# Antibody Fv variants against ClpS

The target is the ATP-dependent Clp protease adapter protein ClpS.

Target sequence: MSESITTLPKKSRRLKEEEEQKTKRQPPYNVILLNDDDHTFEYVIFMLQKLFGHPPERGMQMAKEVHTTGRVIVMTTALELAELKRDQIHAFGPDPLIDRCKGSMSATIEPAPI

Starting Fv, numbered sequentially along each chain: VH: QVQLQESGPGLVKPSETLSLTCTVSGFSHDNDLVHWVRQAPGKGLEWLGVIDRREFQVYNTPFTSRLTISVDTSKNQFSLKLSSVTAADTAVYYCARLPSRGPGHWGQGTLVTVSS VL: EIVLTQSPDFQSVTPKEKVTITCRASQSVSDNLHWYQQKPDQSPKLLIKHASERASGIPSRFSGSGSGTDFTLTINSLEAEDAATYYCQQSSVSGWTFGQGTKLEIK

Co-folded model of the target and the binder:
Amino acid sequence: MSESITTLPKKSRRLKEEEEQKTKRQPPYNVILLNDDDHTFEYVIFMLQKLFGHPPERGMQMAKEVHTTGRVIVMTTALELAELKRDQIHAFGPDPLIDRCKGSMSATIEPAPI
Amino acid sequence: QVQLQESGPGLVKPSETLSLTCTVSGFSHDNDLVHWVRQAPGKGLEWLGVIDRREFQVYNTPFTSRLTISVDTSKNQFSLKLSSVTAADTAVYYCARLPSRGPGHWGQGTLVTVSS
Amino acid sequence: EIVLTQSPDFQSVTPKEKVTITCRASQSVSDNLHWYQQKPDQSPKLLIKHASERASGIPSRFSGSGSGTDFTLTINSLEAEDAATYYCQQSSVSGWTFGQGTKLEIK
């Protein structure tokens, strides 16, 4: 009477570990626009359309949210693209409708909850 | 130095489209604004809208359905089109750079008469 | 929309007198209120920007004051060449607006 031993293949356990590592990648990041009294709603709508492709209706909702709450998430994406979008907001320039406006709006990025 | 000059036909028939051009010089930045303002004979000033070279634009609310402001950056020209005109659209039309850090600069204005 | 209401609509004034024109905004415009002079058959001319700053080349007899909702243009010692229509204009919100104008005539 001979004994058979069944063992789990190492390849099967390794594939399982690789799949778990893929799911533990960096979280997405929120790009967050911060309120500023030196920028008009029209500026925000135009900027969000140019930088993010948001239609005017969605841009208006976001402009209202940032005005009332101090901040709004304008995009959630991977870290590198979130950093680029933050930098694009910082480089967009002053609101030409506001004489005293000297520069761009401010934005931050933060990890999104999983 | 900023200069603005309006041009276009002085007479437009009712229901047709009024079309004007503003030629500008001395604008140094793509967000330098060009405003359109009109004044009916014997009446006050009425702001129509604004545009810059990036096509950032804002229209006065009563005009949003009839008015188009545009820019041709290759010619330093801004254009105004007002559709479905009536006698109420008879006015002197100005293009202007309104107040910011510099002095206000206005074109000479051009009279447009809407008459059959 | 911010409505600008000027007072008076019309004033006949004697040379050398002080003239006061008011502009009232329907909501605060901070100091984003500007004054223009328009003579017959001419383009408007900027007088005062940001409530109180005289534009280049404007005589010192013109002064502006106010903030928020109540603004005043003052002409000290009126001269004959000051016969014109005067407008206030706000730039604090989208959809810039003008007051209805104040016509000054010289007696």
């Amino acid at each position: 009477m001979s004994e058979s031993i069944t063992t789990l293949p190492k390849k099967s356990r390794r594939l399982k570990e690789e799949e778990e590592q893929k799911t533990k990648r960096q979280p997405p990041y929120n790009v967050i626009l911060l309120n500023d009294d030196d920028h008009t709603f029209e500026y925000v709508i135009f900027m969000l359309q140019k930088l993010f492709g948001h239609p005017p209706e969605r841009g208006m909702q976001m402009a209202k949210e940032v005005h009332t709450t101090g901040r709004v998430i304008v995009m959630t994406t991977a870290l590198e693209l979130a950093e680029l979008k933050r930098d694009q907001i910082h480089a967009f320039g002053p609101d030409p409708l506001i004489d005293r406006c000297k520069g761009s709006m401010s934005a931050t990025i933060e990890p999104a909850p999983i | 130095q900023v200069q603005l000059q309006e041009s276009g036909p002085g007479l437009v028939k009712p229901s047709e489209t009024l079309s004007l051009t503003c030629t500008v010089s001395g604008f140094s930045h793509d967000n330098d604004l060009v405003h359109w303002v009109r004044q009916a004979p014997g009446k006050g000033l009425e702001w129509l809208g604004v545009i810059d070279r990036r096509e950032f634009q804002v229209y006065n609310t009563p005009f949003t359905s009839r008015l188009t402001i545009s820019v041709d950056t290759s010619k330093n020209q801004f254009s105004l089109k007002l559709s479905s005109v009536t006698a109420a659209d008879t006015a002197v039309y100005y293009c202007a750079r309104l107040p910011s850090r510099g002095p206000g600069h206005w074109g000479q204005g051009t009279l447009v008469t809407v008459s059959s | 929309e911010i409505v600008l209401t000027q007072s008076p609509d019309f004033q006949s004034v004697t040379p050398k007198e002080k003239v006061t024109i008011t502009c009232r905004a329907s909501q605060s415009v901070s100091d984003n209120l500007h004054w223009y002079q328009q003579k017959p058959d001419q383009s408007p001319k900027l007088l005062i920007k940001h409530a109180s700053e005289r534009a280049s080349g404007i005589p010192s007899r013109f002064s502006g004051s106010g903030s928020g909702t109540d603004f005043t243009l003052t002409i000290n010692s009126l001269e004959a060449e000051d016969a014109a229509t005067y407008y206030c204009q706000q730039s604090s919100v989208s959809g810039w607006t003008f007051g209805q104008g104040t016509k000054l005539e010289i007696k």

Every structure and outcome here is a computed view of the interface, not a laboratory measurement.

## Step 1: heavy N31L/D52F

With heavy N31L/D52F, binding is expected to fall far below that of the parent, the best design so far. Heavy Asn31 in CDR-H1 grazes target Pro94 and Pro96, and heavy Asp52 in CDR-H2 grazes Pro96. The variant cannot be placed reliably on ClpS. Larger hydrophobic side chains may crowd this target loop, though neither change can be blamed alone.

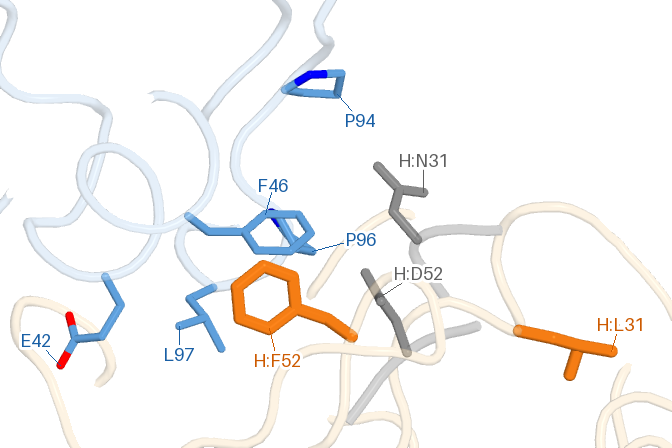
Heavy N31L/D52F, with old side chains in gray, new ones in orange and target residues, including Pro94 and Pro96, in blue. These views use one predicted model apiece and draw its polar contacts as dashes; the text goes by what most predictions agree on, which may be fewer bonds.

## Step 2: heavy F56W

The heavy F56W variant shows far poorer predicted binding. Heavy Phe56 in CDR-H2 rests against Glu42 and Phe46 of a target helix and Pro96 and Leu97 of a target loop. With tryptophan, no dependable binding mode emerges, suggesting that the site accommodates a phenyl ring better than the larger indole.

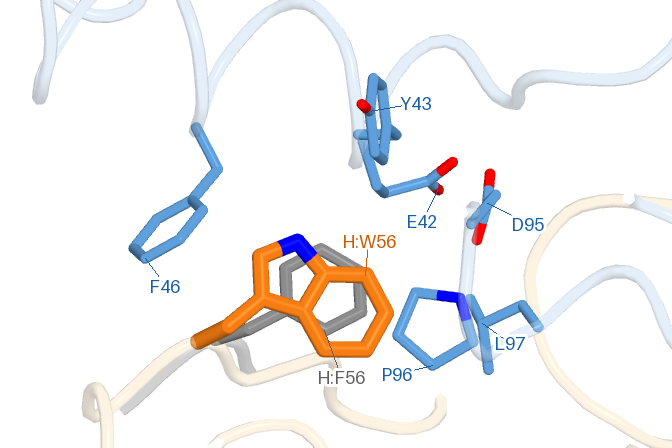
Heavy F56W among target Glu42, Phe46, Pro96 and Leu97.

## Step 3: heavy N31G/E55V

As I read the prediction, heavy N31G/E55V is a non-event for binding. Heavy Gly31 still brushes target Pro96 but no longer Pro94, and heavy Val55, like the glutamate before it, only skims target Phe46. Neither original side chain seems essential here, and the parent stays.

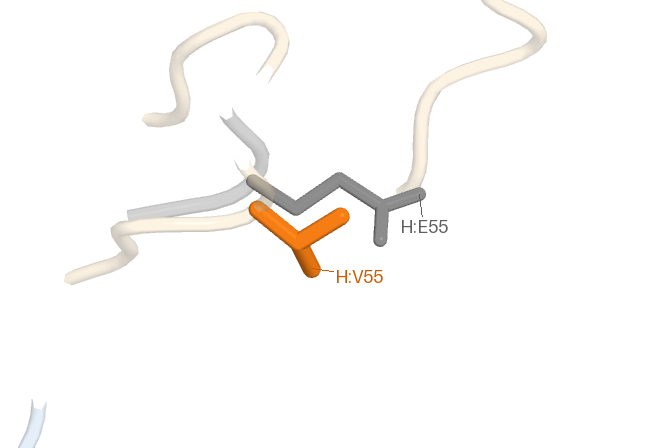
Heavy E55V, with no target residue near enough to draw.

## Step 4: heavy F56H

Heavy F56H is expected to lower affinity sharply. The packing of heavy Phe56 between the target's helix and loop gives way to an uncertain complex. Histidine keeps a flat ring but is smaller and more polar, probably a poor match for target Phe46, Pro96 and Leu97.

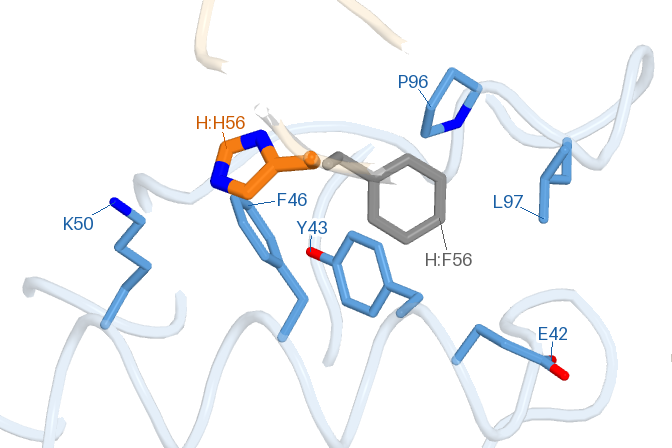
Heavy F56H laid onto the parent's pose, near target Phe46, Pro96 and Leu97.

## Step 5: light V93G

With light V93G, binding is expected to increase, and this variant becomes the parent. Light Val93 in CDR-L3 has no consistent target contact, while glycine just reaches target Leu97. Elsewhere, light Asp31 gains a salt bridge to target Arg100, and light Ser91 a hydrogen bond to target Asp99. Removing the branched side chain may let the light chain settle against the target loop.

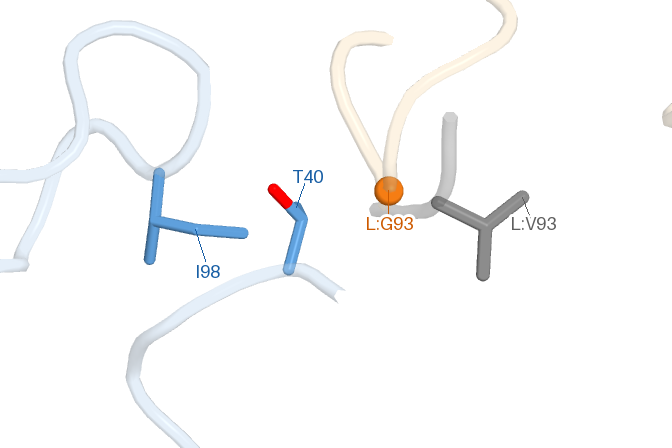
Light V93G beside target Thr40 and Ile98.

## Step 6: heavy S100G/R101L

The heavy S100G/R101L variant shows far better predicted binding, and both changes carry forward. In CDR-H3, heavy Ser100 lies against target Asp99, which glycine only grazes. Heavy Arg101 has no stable partner, whereas leucine brushes target Pro96 and Asp99.

Heavy Asn31 gains packing against target Pro96, and heavy Leu33 against target Leu97. Heavy Val58 leaves that leucine, and heavy Arg54 loses its hydrogen bonds to the target backbone at Phe92 and Pro94. The gain may come from a reseating of the heavy chain, and cannot be assigned to either change alone.

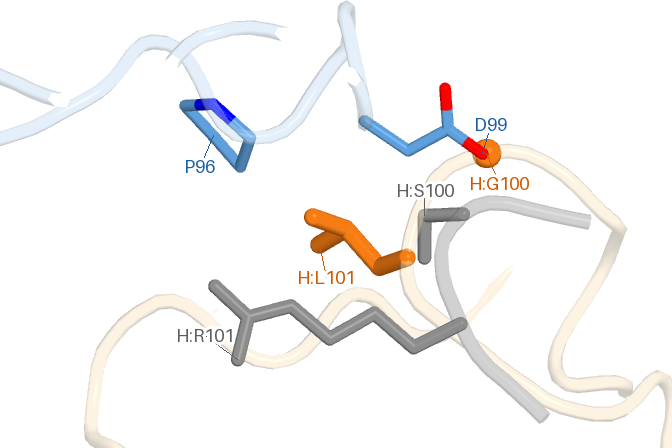
Heavy S100G/R101L near target Pro96 and Asp99, with the old binder laid onto the new pose.

## Step 7: heavy R54F / light N32G

I read heavy R54F / light N32G as a large predicted loss. Heavy Arg54 leans on target Phe46, while phenylalanine only skims Phe46 and Lys50. Light Gly32 grazes target Asp99, where asparagine had no lasting contact.

Heavy Asn31 and Leu33 lose their recently gained packing. New contacts do not compensate: heavy Val58 meets target Leu97, light Trp96 hydrogen-bonds to that residue's backbone, and light Ser91 to target Asp99. Either change could be disturbing the parent's seating.

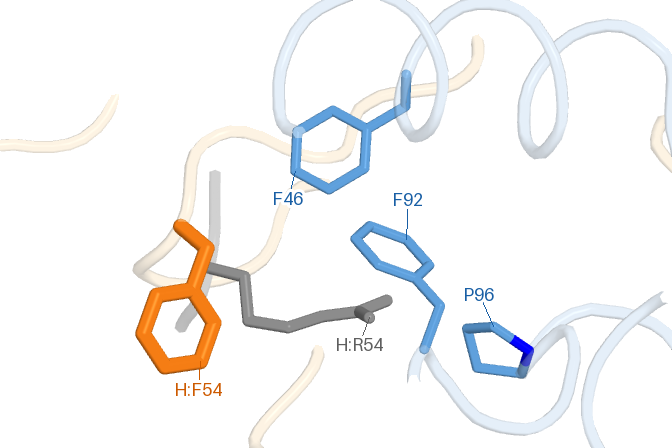
Heavy R54F beside target Phe46, Phe92 and Pro96.

## Step 8: heavy G100R

Heavy G100R is expected to lower affinity. Where glycine hardly meets target Asp99, arginine packs against target Pro96 and Asp99 and hydrogen-bonds to the backbone of Asp95, Pro96, Ile98 and Cys101. Light Trp96, however, loses its packing against target Leu97. That loss, or the cost of burying a charge, may outweigh the added bonds.

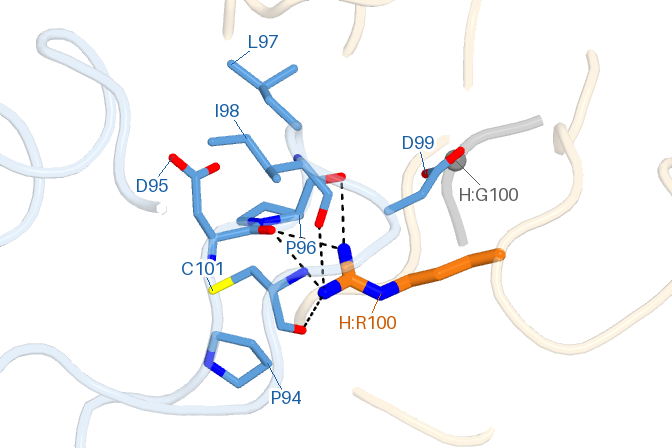
Heavy G100R near target Asp95, Pro96, Ile98, Asp99 and Cys101, with the old binder laid onto the new pose.

## Step 9: heavy F56E

Once heavy F56E is introduced, binding is expected to drop steeply. In this parent, heavy Phe56 contacts target Tyr43 as well as Glu42, Phe46, Pro96 and Leu97. The variant has no trustworthy placement, plausibly because it removes the ring and brings a negative charge near target Glu42.

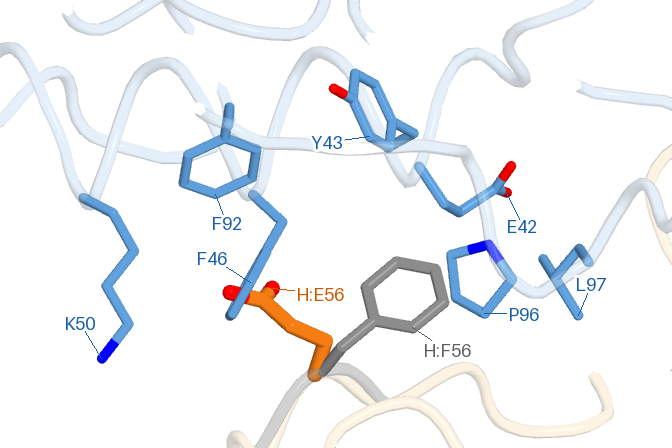
Heavy F56E laid onto the parent's pose, among target Glu42, Tyr43, Phe46 and Leu97.

## Step 10: light D31L

The light D31L variant shows much poorer predicted binding. Light Asp31 in CDR-L1 forms a salt bridge with target Arg100, which leucine cannot do, and the modelled complex becomes unreliable. The charge pair appears to help hold this parent's light chain in place.

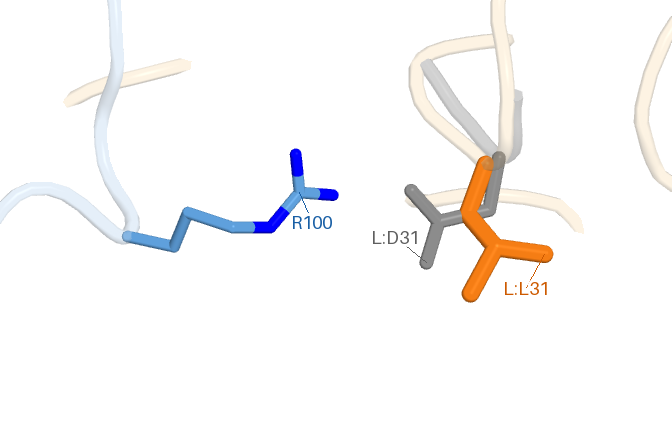
Light D31L laid onto the parent's pose, beside target Arg100.

## Step 11: light W96R

The way I see it, light W96R is a predicted gain, and it joins the parent. Light Trp96 in CDR-L3 packs against target Leu97, whereas arginine hydrogen-bonds to that residue's backbone. Light Ser94 also gains packing against target Thr40. A flexible hydrogen-bond donor may suit this spot better than a rigid ring.

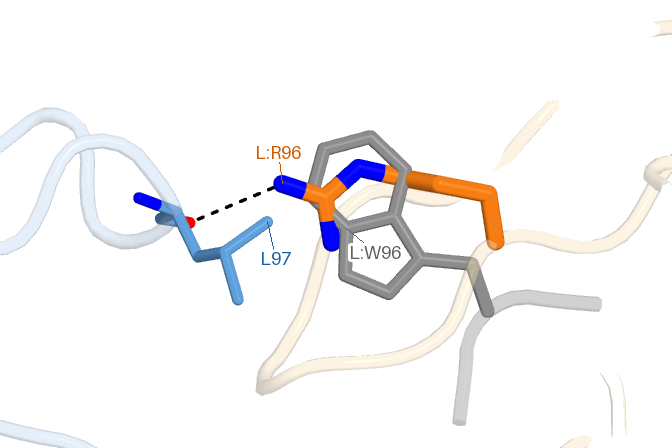
Light W96R next to target Leu97.

## Step 12: heavy L101R / light G95Q

Heavy L101R / light G95Q is expected to raise affinity, and both changes are kept. Heavy Leu101 has no persistent contact in this parent. The restored arginine lies against target Pro96 and hydrogen-bonds to the backbone of Ile98 and Cys101. Light position 95 makes no steady contact before or after, and light Ser94 loses packing against target Glu42.

The arginine offers the more visible explanation, but it is not tested alone. It had no stable partner going into step 6, so its role seems to depend on its surroundings.

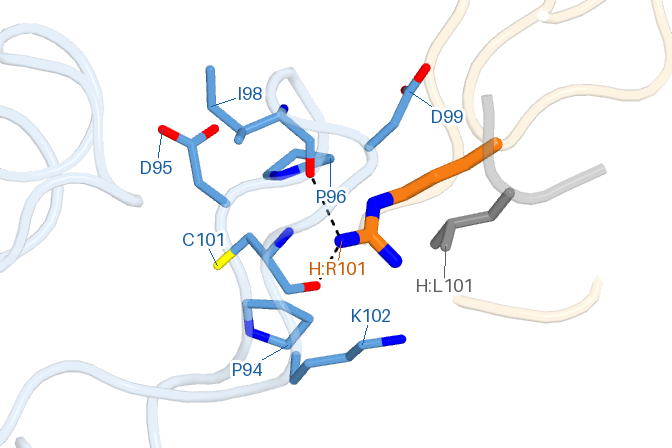
Heavy L101R near target Pro96, Ile98 and Cys101.

## Step 13: heavy G100S

With heavy G100S, binding is expected to stay about level, so the parent keeps glycine. Serine turns a glancing contact with target Asp99 into packing and a backbone hydrogen bond, without evident benefit. This restores the heavy Ser100 and Arg101 pair replaced in step 6, suggesting that the large gain there depended on the light chain of that parent.

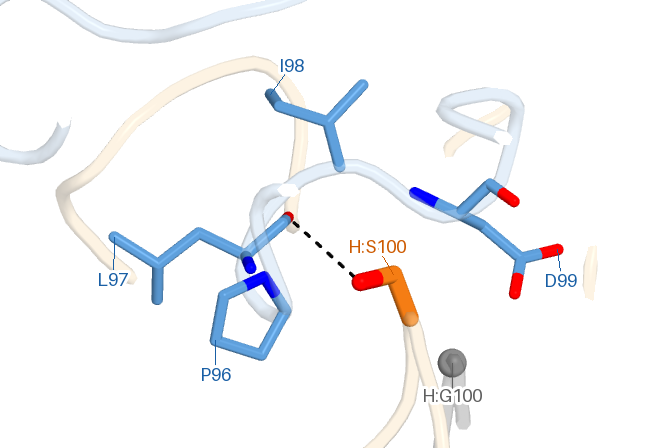
Heavy G100S beside target Pro96, Leu97, Ile98 and Asp99.

## Step 14: heavy F56D

The heavy F56D variant shows far weaker predicted binding. The phenyl ring bridging the target's helix and loop is gone, and no convincing arrangement replaces it. Aspartate probably shares glutamate's problems: little nonpolar surface and a like charge near target Glu42.

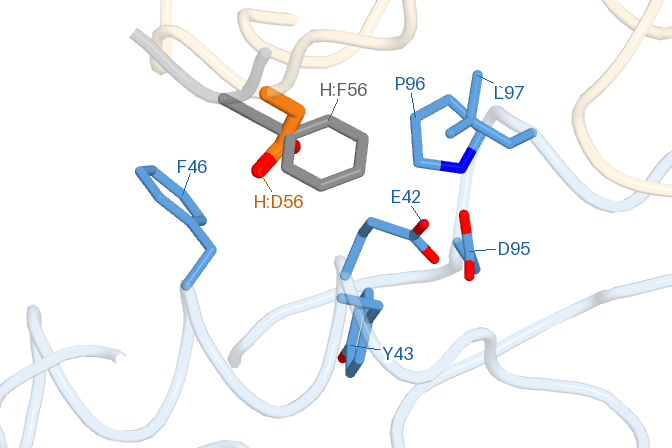
Heavy F56D among target Glu42, Tyr43, Phe46, Pro96 and Leu97.

## Step 15: light S94M

To my eye, light S94M is a large loss for predicted binding. Light Ser94 sits against target Thr40 and hydrogen-bonds to Glu42. Methionine merely packs against that glutamate, and heavy Phe56 loses contact with target Tyr43. The longer side chain lacks the hydroxyl and may also shift the Fv along the helix.

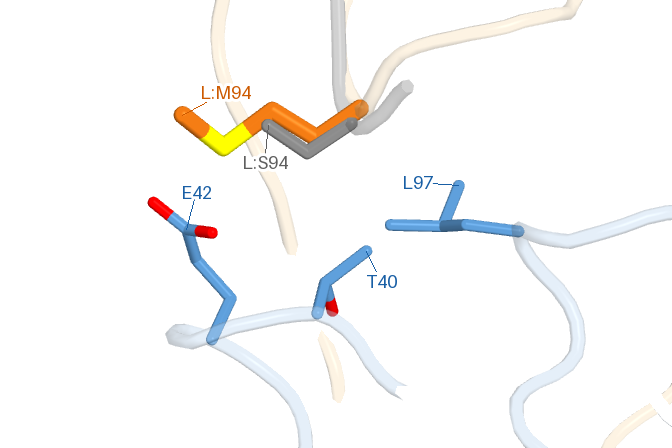
Light S94M near target Thr40, Glu42 and Leu97.

## Step 16: heavy G100N

Heavy G100N is expected to leave affinity about intact, and is not carried forward. Asparagine exchanges glycine's faint contact with target Asp99 for a hydrogen bond to the backbone of target Pro96. As with serine, the bond may only repay the cost of stripping water from a polar group.

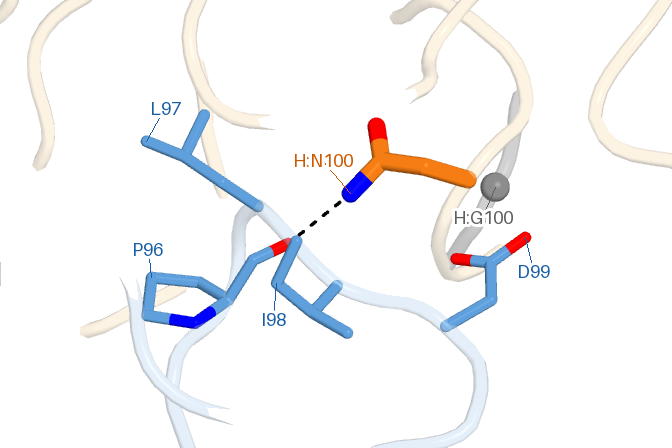
Heavy G100N beside target Pro96, Leu97, Ile98 and Asp99.

## Step 17: heavy F56S

With heavy F56S, binding is expected to fall far below the parent's. Serine still meets target Phe46 but gives up the ring's packing against Glu42, Tyr43, Pro96 and Leu97. It seems too small to span helix and loop, so unfavorable charge is unlikely to be the only hazard here.

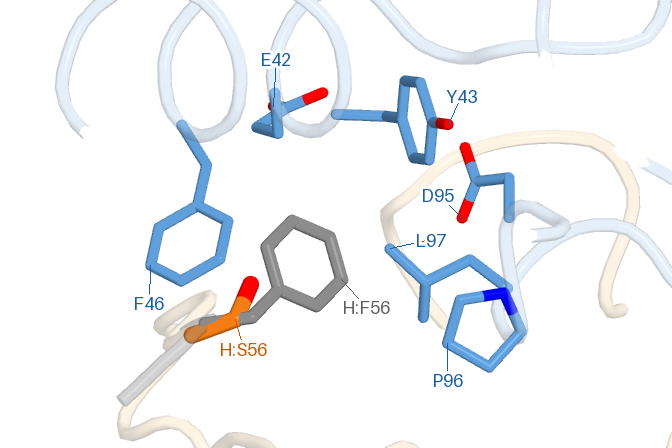
Heavy F56S among target Glu42, Tyr43, Phe46, Pro96 and Leu97.

## Heavy S100G with light V93G/G95Q/W96R

The best design overall is the parent from step 12, which has a confidently modelled interface and far better predicted binding than the start.

Final sequence: VH: QVQLQESGPGLVKPSETLSLTCTVSGFSHDNDLVHWVRQAPGKGLEWLGVIDRREFQVYNTPFTSRLTISVDTSKNQFSLKLSSVTAADTAVYYCARLPGRGPGHWGQGTLVTVSS VL: EIVLTQSPDFQSVTPKEKVTITCRASQSVSDNLHWYQQKPDQSPKLLIKHASERASGIPSRFSGSGSGTDFTLTINSLEAEDAATYYCQQSSGSQRTFGQGTKLEIK

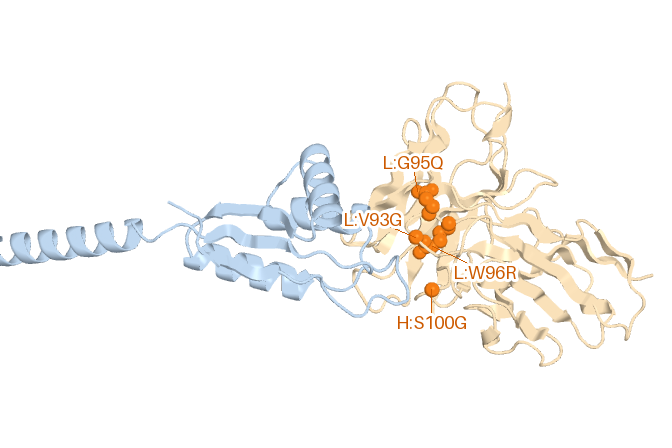
The whole final complex, with ClpS in pale blue, the Fv in pale orange and side chains that differ from the start as orange spheres.

## What ClpS wants from a binder

The predictions favor phenylalanine at heavy 56, bridging target Glu42, Tyr43 and Phe46 in the helix and Pro96 and Leu97 in the loop. Around it, heavy Arg54 and Val58 pack against the helix, and heavy Asn31 and Leu33 against the loop.

They also favor well-placed hydrogen-bond donors. Light Arg96 reaches the target backbone at Leu97, and heavy Arg101 reaches it at Ile98 and Cys101. Light His50 bonds to target Asp99, and the small hydroxyl of light Ser94 to target Glu42. Glycine is preferred over valine at light 93. Light Asp31 is worth keeping, although its salt bridge to target Arg100 is not among the final design's main contacts.

The predictions argue against larger, smaller or charged replacements for heavy Phe56, and against hydrophobic replacements for light Asp31 or Ser94. Heavy 100 accepts glycine, serine or asparagine in the final background, while arginine fares worse in an earlier one despite its extra bonds. Added contacts alone do not ensure better predicted binding, so each change is best judged with its neighbors in place.